# Design review: a nanobody against human TIPE2

The starting design is a 120-residue nanobody (VHH) with no reliably predicted position on its target, human tumor necrosis factor alpha-induced protein 8-like protein 2 (TIPE2). All structures and binding changes here are computed, not measured.

Target sequence: MESFSSKSLALQAEKKLLSKMAGRSVAHLFIDETSSEVLDELYRVSKEYTHSRPQAQRVIKDLIKVAIKVAVLHRNGSFGPSELALATRFRQKLRQGAMTALSFGEVDFTFEAAVLAGLLTECRDVLLELVEHHLTPKSHGRIRHVFDHFSDPGLLTALYGPDFTQHLGKICDGLRKLLDEGKL

Starting nanobody: QLQLQESGPGLVKPSETLSLTCTVSGGSVNDSSYAWGWIRQPPGKGLEWIGHIFHSGRTNYNPSLENRVTISVDTSKNQFSLKLSSVTAADTAVYYCARGSRERGGGSHRGQGTLVTVSS

Predicted starting complex, target first:
């Protein structure tokens, strides 16, 4: 039924980036099974919410491309001291967002779309500041596209509603595992 | 049957710490199937999630409150608690303790609530 694969997109994006980085030593990036499952569920939620396969594919492609580009910048030591502090702050905010999303999924009396949207907007702003001098305006646009899509209160309210119970369950299972393992 | 009962002072002075305890009967705070949490409702406003704690001791807090909130569990008394430091009049609310299921669709239970007024 569904042929979308976050692993395949990540491998394609990595191969394209490697071909542009001639003369550099770059280890293969491999997304683990849990991260791939979460991304695939985010794709499915986005597709159902927007009623558009192309829109859902594009937002997940942008997310994967942003993640790879930031990981390469960090691995290659491209960040100076002030940017390393921003990277730490970004990771802390992203973890806080994930913990909040998981909490809303596990304890359903607590859901507030504005709380989660605010955290994602903060993540967006910190990430944009982190990469301001390292990535192109096109990549900045990808960051805005991803975070503005997922911080939409309408999407968040739908995700935590009855129509997406299975999808949310799988997302929460994956987030819980990633947080427990220190990978997020 | 499960019962959750809030207890603590109903009046707290500004800048002090709000401290509430939830006594659980008909269930166990050490049950890994549940999270134990606090919510509040300021006068004339909607419910606001404060945070919760799992049997393991792991906590999740509302980011707007995280610097001032501590939730803890006392398994020997079958209780869990809330501390909210440096209160202001904005913290006046009805406070509820609650149990939430860790499984989607398992539902939640909350206590009757207790009004806490922050005033000189």
């Amino acid at each position: 039924m569904e042929s979308f694969s976050s692993k395949s997109l990540a491998l394609q994006a990595e191969k394209k980036l490697l071909s542009k980085m001639a003369g550099r030593s770059v280890a293969h990036l491999f997304i683990d099974e849990t991260s791939s499952e979460v991304l695939d569920e985010l794709y499915r939620v986005s597709k159902e919410y927007t009623h558009s396969r192309p829109q859902a594919q594009r937002v997940i492609k942008d997310l994967i491309k942003v993640a790879i580009k930031v990981a390469v910048l960090h691995r290659n030591g491209s960040f100076g001291p002030s940017e390393l502090a921003l990277a730490t702050r970004f990771r802390q905010k992203l973890r806080q967002g994930a913990m909040t999303a998981l909490s809303f999924g596990e304890v359903d009396f607590t859901f507030e779309a504005a709380v989660l949207a605010g955290l994602l907007t903060e993540c967006r702003d910190v990430l944009l500041e982190l990469v301001e001098h390292h990535l192109t305006p096109k990549s900045h646009g990808r960051i805005r596209h991803v975070f503005d899509h997922f911080s939409d209160p309408g999407l968040l309210t739908a995700l935590y509603g009855p129509d997406f119970t299975q999808h949310l369950g799988k997302i929460c299972d994956g987030l819980r595992k990633l947080l427990d393992e220190g990978k997020l | 049957q499960l019962q959750l009962q809030e207890s603590g002072p109903g009046l707290v002075k500004p800048s002090e710490t709000l401290s509430l305890t939830c006594t659980v009967s008909g269930g166990s705070v050490n049950d890994s199937s549940y999270a134990w949490g606090w919510i509040r409702q300021p006068p004339g406003k909607g419910l606001e999630w404060i945070g919760h704690i799992f049997h393991s001791g792991r906590t999740n807090y509302n980011p707007s409150l995280e610097n001032r909130v501590t939730i803890s569990v006392d398994t020997s008394k079958n209780q869990f608690s809330l501390k909210l430091s440096s209160v202001t009049a904005a913290d006046t609310a009805v406070y509820y303790c609650a149990r939430g299921s860790r499984e989607r669709g398992g539902g939640s239970h909350r206590g009757q609530g207790t009004l806490v007024t922050v005033s000189s």

Residues are numbered sequentially along each chain, not by an antibody convention. Each variant is built on the best design so far, called the working design, and compared with it.

## 1. Asn60Ala

When Asn60Ala is introduced into the starting design, predicted binding improves. The nanobody now takes a defined position, with Ala60 in CDR2 resting against Met99 on a target helix. A methyl group plausibly suits that nonpolar side chain better than asparagine's larger, polar amide, although there are no dependable earlier contacts to compare. This variant becomes the working design.

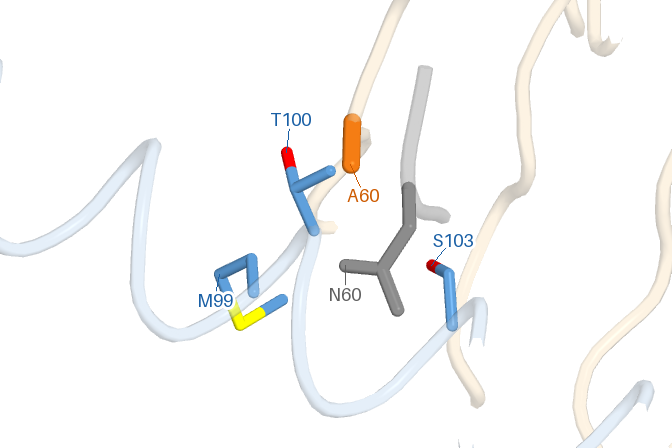
Asn60Ala, with the old side chain in gray, the new one in orange, and target Met99, Thr100 and Ser103 in blue. Each close-up shows one of several predicted models, with close polar atoms joined by dashes; a bond that most other predictions lack is treated as absent in the text.

## 2. Tyr34Ser/Phe54Trp/Arg58Tyr

Tyr34Ser/Phe54Trp/Arg58Tyr, when placed in the working design, leaves predicted binding about where it was. Neither residue at CDR1 position 34 makes a lasting target contact. In CDR2, Trp54 keeps phenylalanine's contact with target Leu102 and also reaches Met99. Tyr58 stays against Met99 but lacks arginine's hydrogen bond to the backbone of target Leu179.

Elsewhere, binder Ile39 and Ser108 lose their packing with target Thr110 and Phe109, respectively. Gains and losses may cancel, and the replacements are not kept.

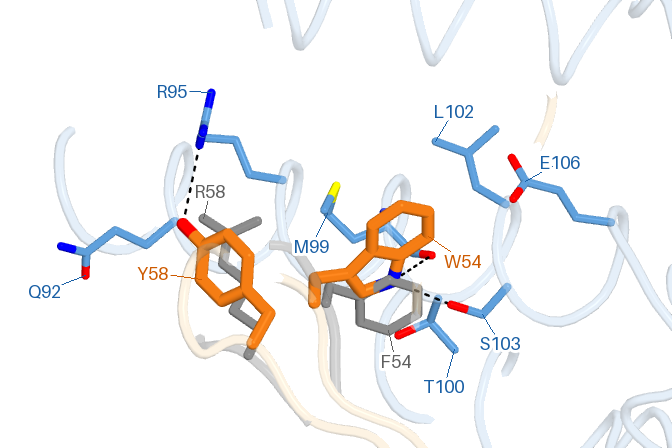
Arg58Tyr and Phe54Trp near target Met99, Leu102 and Ser103, with the old binder laid onto the new pose.

## 3. Arg102Glu

Under Arg102Glu, predicted affinity goes down. Arg102 in CDR3 lies against target Glu106 and Arg176, forming a salt bridge with the glutamate, whereas the variant has no reliable placement. Reversing the charge could relieve repulsion from Arg176, but it also puts an acid beside Glu106, which is probably the greater cost. Arg102 stays.

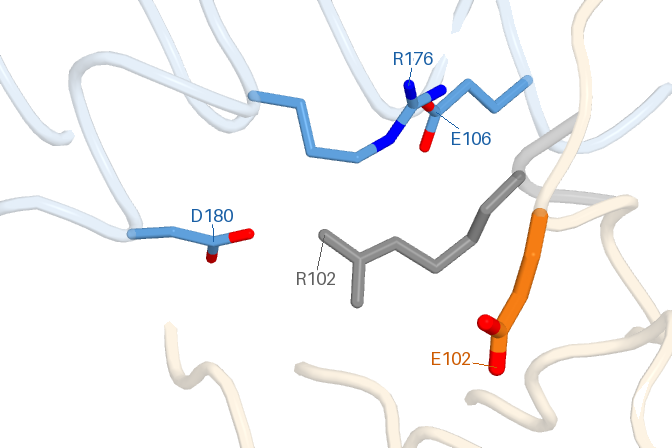
Arg102Glu with target Glu106, Arg176 and Asp180.

## 4. Ala98Phe

In the presence of Ala98Phe, modelled binding appears diminished, though the result is not certain. Ala98, at the base of CDR3, sits against target Phe109, and with phenylalanine there the nanobody's position becomes unclear. Aromatic rings can pack well together, but this spot may have room for little more than a methyl group. Alanine is retained.

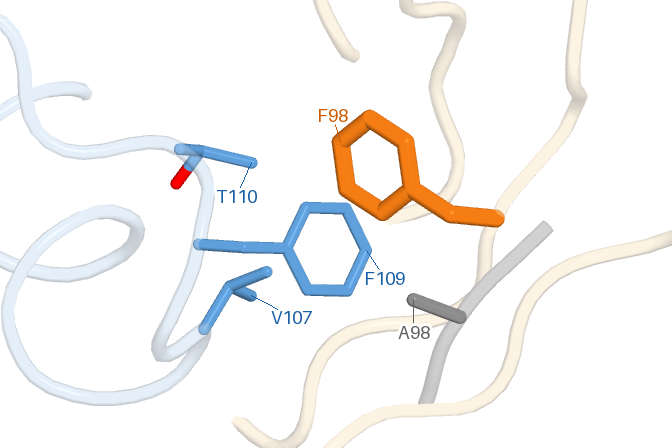
Ala98Phe with target Val107, Phe109 and Thr110.

## 5. Asn30Ser/Ala60Tyr/Glu103Phe

Swapped into the working design, Asn30Ser/Ala60Tyr/Glu103Phe impairs predicted binding. No dependable arrangement of the complex emerges. Binder Asn30 in CDR1 and Glu103 in CDR3 have no persistent target contacts to lose, while Ala60 meets target Met99. Crowding by tyrosine is therefore a reasonable suspicion, although the replacements are not tested separately. None is carried forward.

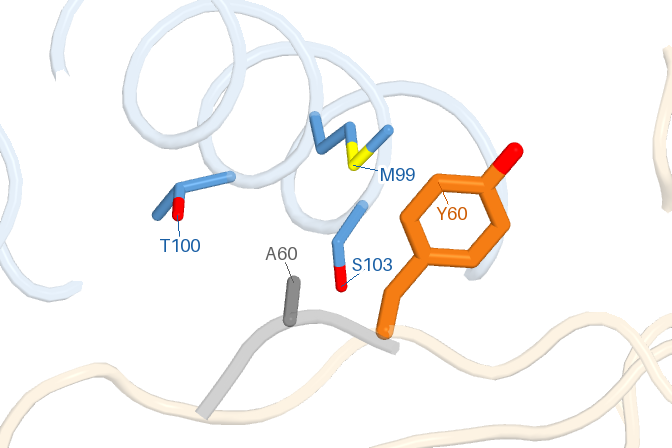
Ala60Tyr with target Met99, Thr100 and Ser103.

## 6. Asn30Ser/Ser33Arg/Gly100Ala

When Asn30Ser/Ser33Arg/Gly100Ala is introduced, computed binding declines. In the working design, CDR1 residues Asn30 and Ser33 do not consistently touch the target, and Gly100 in CDR3 only grazes target Glu106 and Val107. The variant cannot be placed with confidence. Alanine might crowd that approach or restrict the loop, and arginine adds bulk and charge, but the contacts do not identify a cause. The working design is unchanged.

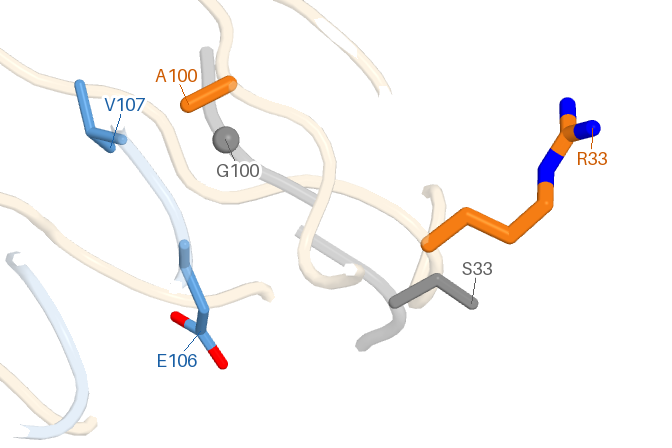
Gly100Ala and Ser33Arg with target Glu106 and Val107.

## 7. Ser56Asn/Ala60Tyr/Glu103Phe

Ser56Asn/Ala60Tyr/Glu103Phe, when placed in the working design, shifts predicted binding unfavorably. Ser56 in CDR2, like binder Glu103, has no steady partner at this stage, so Ala60 against target Met99 is again the contact at stake. The complex is again poorly defined. Both this variant and variant 5 contain Ala60Tyr/Glu103Phe, which casts suspicion on that pair without separating its members. The set is dropped.

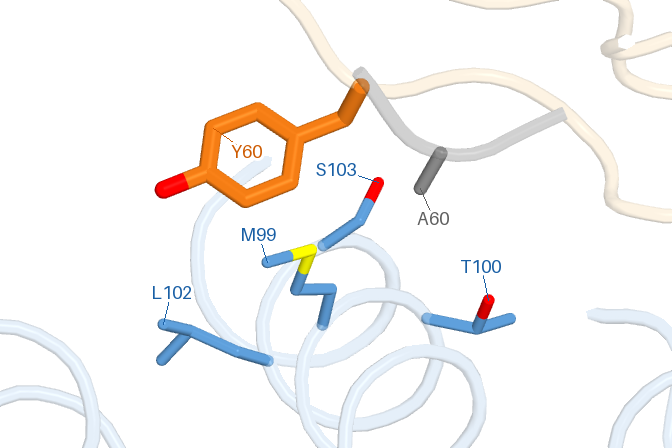
Ala60Tyr with target Met99, Thr100, Leu102 and Ser103.

## 8. Tyr34Ser/His52Ser

Under Tyr34Ser/His52Ser, predicted affinity goes up sharply. His52 in CDR2 lies against target Ser103 and Val107, whereas the smaller Ser52 hydrogen-bonds to Ser103. Binder Ser101 in CDR3 also gains a backbone-to-backbone hydrogen bond with target Glu106. Trading the ring for a short hydroxyl side chain may let the nanobody settle more closely against the helix.

Position 34 has no lasting contact before or after, so His52Ser is the likelier contributor, though it is not isolated. Both replacements join Asn60Ala in the working design.

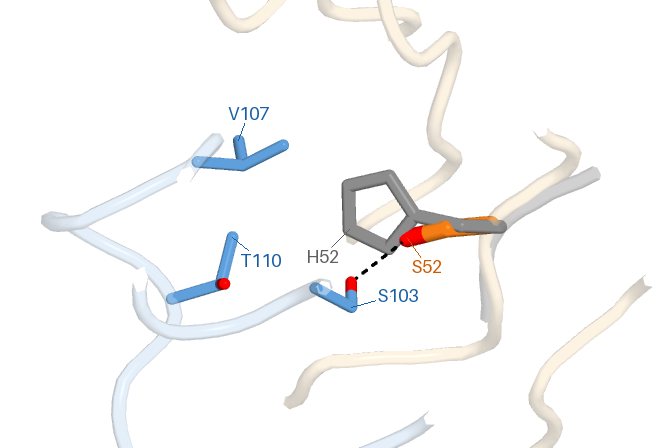
His52Ser with target Ser103, Val107 and Thr110.

## 9. Phe54Trp/Arg104Trp

In the presence of Phe54Trp/Arg104Trp, modelled binding appears essentially unaffected. Phe54 now packs against target Met99, Leu102, Ser103 and Glu106. Tryptophan, whose ring NH is a donor, hydrogen-bonds to Glu106 and keeps the other packing. In CDR3, Trp104 reaches target Thr165, whereas Arg104 has no regular partner.

Binder Ser108 gains a hydrogen bond to the Glu106 backbone, while binder Arg58 loses its packing with target Leu179. The added contacts bring no clear net benefit, and the pair is not adopted.

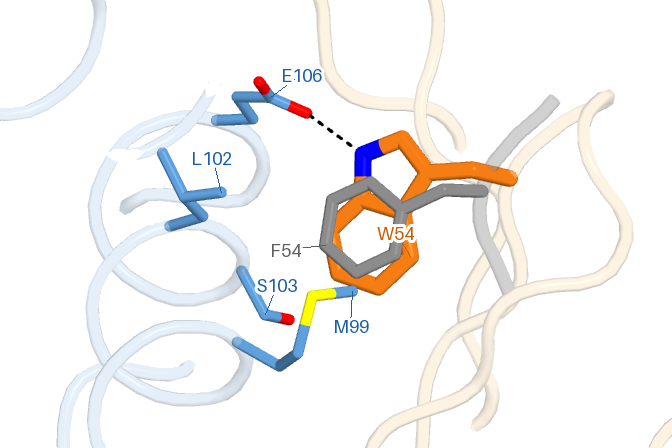
Phe54Trp with target Met99, Leu102, Ser103 and Glu106.

## 10. Ser52His/Ser56Asn/Ala60Ile

Swapped into the working design, Ser52His/Ser56Asn/Ala60Ile severely impairs predicted binding. The nanobody no longer has a trustworthy placement. Histidine removes the hydroxyl that bonds to target Ser103, and isoleucine puts a branched side chain where alanine meets target Met99. Binder Ser56 has no stable contact to give up. Extra bulk at 52, 60 or both could explain the loss, and the working design stands.

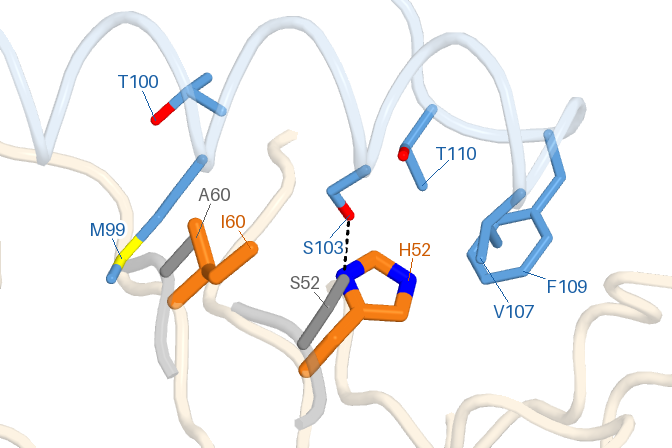
Ser52His and Ala60Ile with target Met99, Ser103 and Val107.

## 11. Phe54Trp/Arg58Tyr

When Phe54Trp/Arg58Tyr is introduced, predicted binding holds roughly steady. Trp54 again exchanges packing against target Glu106 for a hydrogen bond. Tyr58 preserves arginine's contacts with target Met99 and Leu179, but trades a salt bridge with Asp180 for a hydrogen bond to the Leu179 backbone.

The backbones of binder Ser32 and Ser33 gain hydrogen bonds to target Arg176, and binder Ser108 bonds to the Glu106 backbone. The lost salt bridge, or the cost of stripping water from polar groups, may offset these gains. The working design stays as it is.

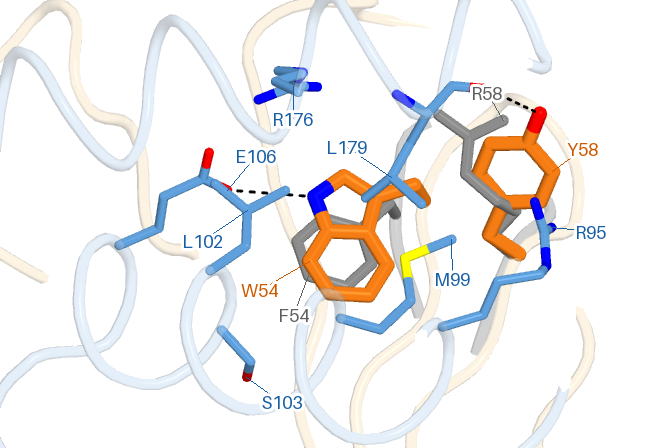
Phe54Trp and Arg58Tyr with target Met99, Glu106, Arg176 and Leu179.

## 12. Ser52His/Thr59Ala/Ser101Gly

Ser52His/Thr59Ala/Ser101Gly, when placed in the working design, shifts computed binding strongly for the worse. The bound arrangement becomes uncertain. Beforehand, Ser52 bonds to target Ser103, Thr59 in CDR2 just brushes target Met99, and Ser101 bonds through its backbone to target Glu106.

Glycine could still make that backbone bond, though it may loosen CDR3. Ser52His is shared with variant 10 and is the leading suspect, but the other replacements cannot be cleared. None is kept.

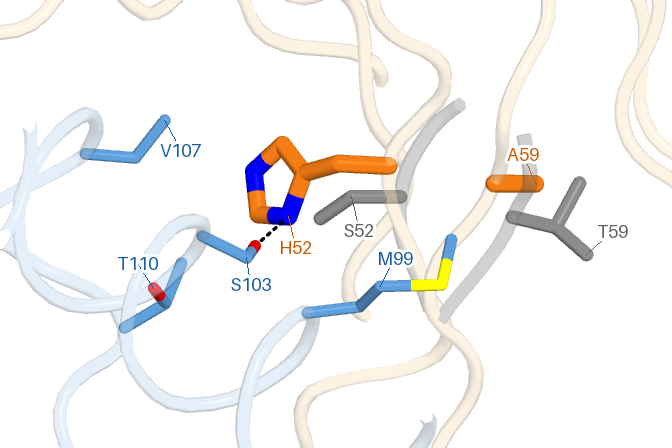
Ser52His and Thr59Ala with target Met99, Ser103, Val107 and Thr110.

## 13. Phe54Trp/Arg58Tyr/Tyr61His

Under Phe54Trp/Arg58Tyr/Tyr61His, predicted affinity goes up slightly. Trp54 adds its hydrogen bond to target Glu106. Tyr58 stays against target Met99 and Leu179, bonds to the Leu179 backbone, and packs against Asp180 in place of the salt bridge. The backbone of binder Ser32 gains a hydrogen bond to target Arg176, while binder Glu66 loses one to target Gln96.

Only Tyr61His, in CDR2, distinguishes this from variant 11. Tyrosine and histidine both merely skim Gln96, so their contacts do not explain the small advantage. All three replacements enter the working design.

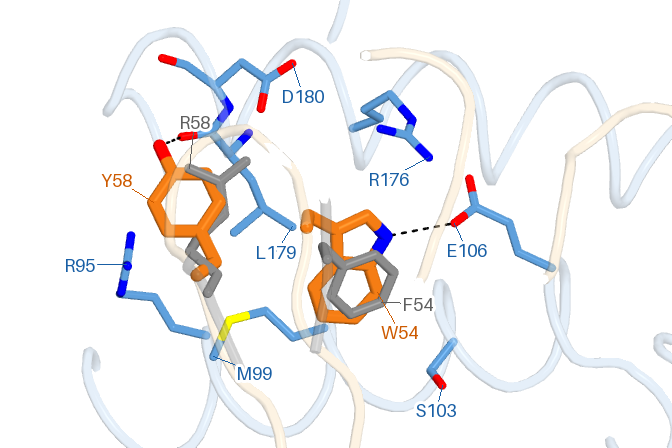
Arg58Tyr and Phe54Trp with target Met99, Glu106, Leu179 and Asp180.

## 14. Ser34Tyr/Tyr58Arg/Ala60Phe

In the presence of Ser34Tyr/Tyr58Arg/Ala60Phe, modelled binding appears greatly diminished. No well-defined complex remains. In the working design, Ser34 lightly touches target Arg176, Tyr58 engages Met99, Leu179 and Asp180, and Ala60 also meets Met99.

Tyr34 and Arg58 both occur in earlier designs with defined placements, whereas no residue larger than alanine at 60 does. That suggests crowding by Phe60, without excluding a cost from the reversions. The variant is set aside.

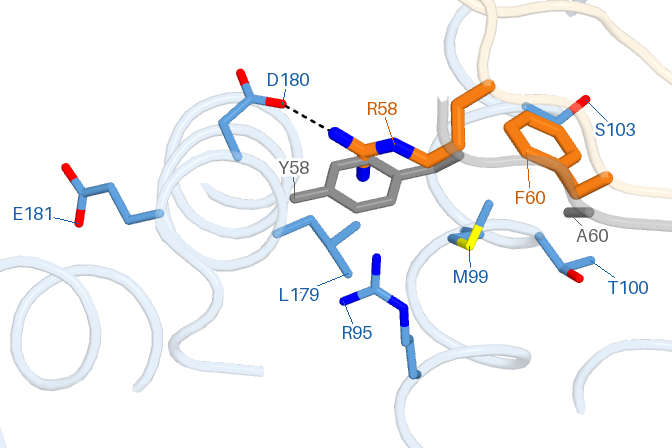
Tyr58Arg and Ala60Phe with target Met99, Ser103, Leu179 and Asp180.

## 15. Trp54Phe

Swapped into the working design, Trp54Phe impairs predicted binding. Phenylalanine still contacts target Leu102 and Ser103, but loses the Met99 packing and cannot hydrogen-bond to Glu106. Also lost are hydrogen bonds from binder Ser32 to target Arg176 and from binder Trp49 to target Ser103, along with binder Ala35's packing against Glu106. Binder Ser108 gains a contact with target Asp108.

This single replacement shows that tryptophan is favored in this background, plausibly for its larger ring and NH donor. Its neutral showing alongside other replacements in variants 2, 9 and 11 suggests that the benefit depends on context or can be masked. Trp54 stays.

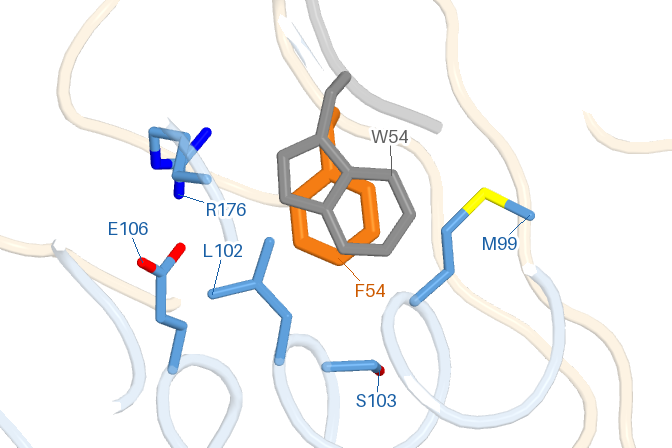
Trp54Phe with target Met99, Leu102, Ser103, Glu106 and Arg176.

## The resulting design and what the target favors

The best design is variant 13, which carries Tyr34Ser/His52Ser/Phe54Trp/Arg58Tyr/Asn60Ala/Tyr61His. It has a confidently modelled interface and is predicted to bind far better than the starting nanobody.

Final nanobody: QLQLQESGPGLVKPSETLSLTCTVSGGSVNDSSSAWGWIRQPPGKGLEWIGSIWHSGYTAHNPSLENRVTISVDTSKNQFSLKLSSVTAADTAVYYCARGSRERGGGSHRGQGTLVTVSS

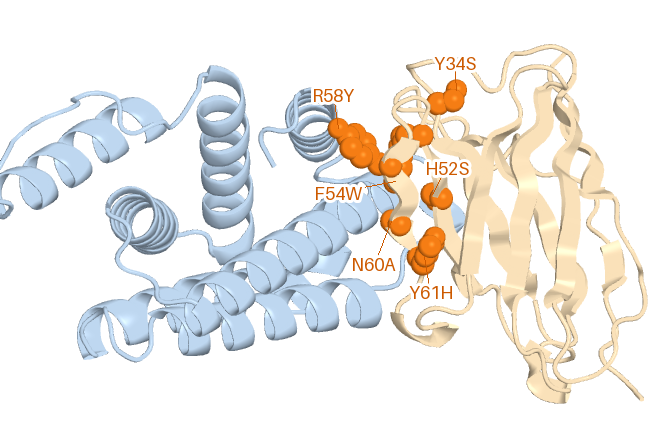
The whole final complex, with the target in pale blue, the binder in pale orange, and side chains that differ from the start as orange spheres.

The predictions favor a binder that covers the largely helical target surface from Met99 to Thr110 and reaches across to Asp173 through Asp180. In CDR2, they favor small residues at 52 and 60: serine to hydrogen-bond with target Ser103, and alanine to fit against Met99. Larger rings belong at 54, where tryptophan spans target Met99 to Glu106, and are accepted at 58, where tyrosine meets Leu179 but has no demonstrated advantage over arginine. The separate value of Ser34 is unresolved, and that of His61 appears small.

Unchanged residues complete the modelled interface. Framework Ile39, Trp49 and Arg110, with CDR3 Ala98, cover the target patch around Phe104, Phe109 and Thr110, and binder Pro63 rests on target Val115 and Leu119. Binder Ser56 hydrogen-bonds to target Asp180, and the Ser101 backbone pairs with that of target Glu106. Binder Arg102 now forms its salt bridge with target Asp173, despite the nearby Arg176.

The predictions argue against an acid at binder position 102, a return to phenylalanine at 54 in the final background, and probably a large ring at 98. They also disfavor histidine at 52 and bulky residues at 60, though that evidence comes mostly from combined replacements. Overall, they appear to reward a close fit around target Met99 and Ser103 more than the simple addition of contacts.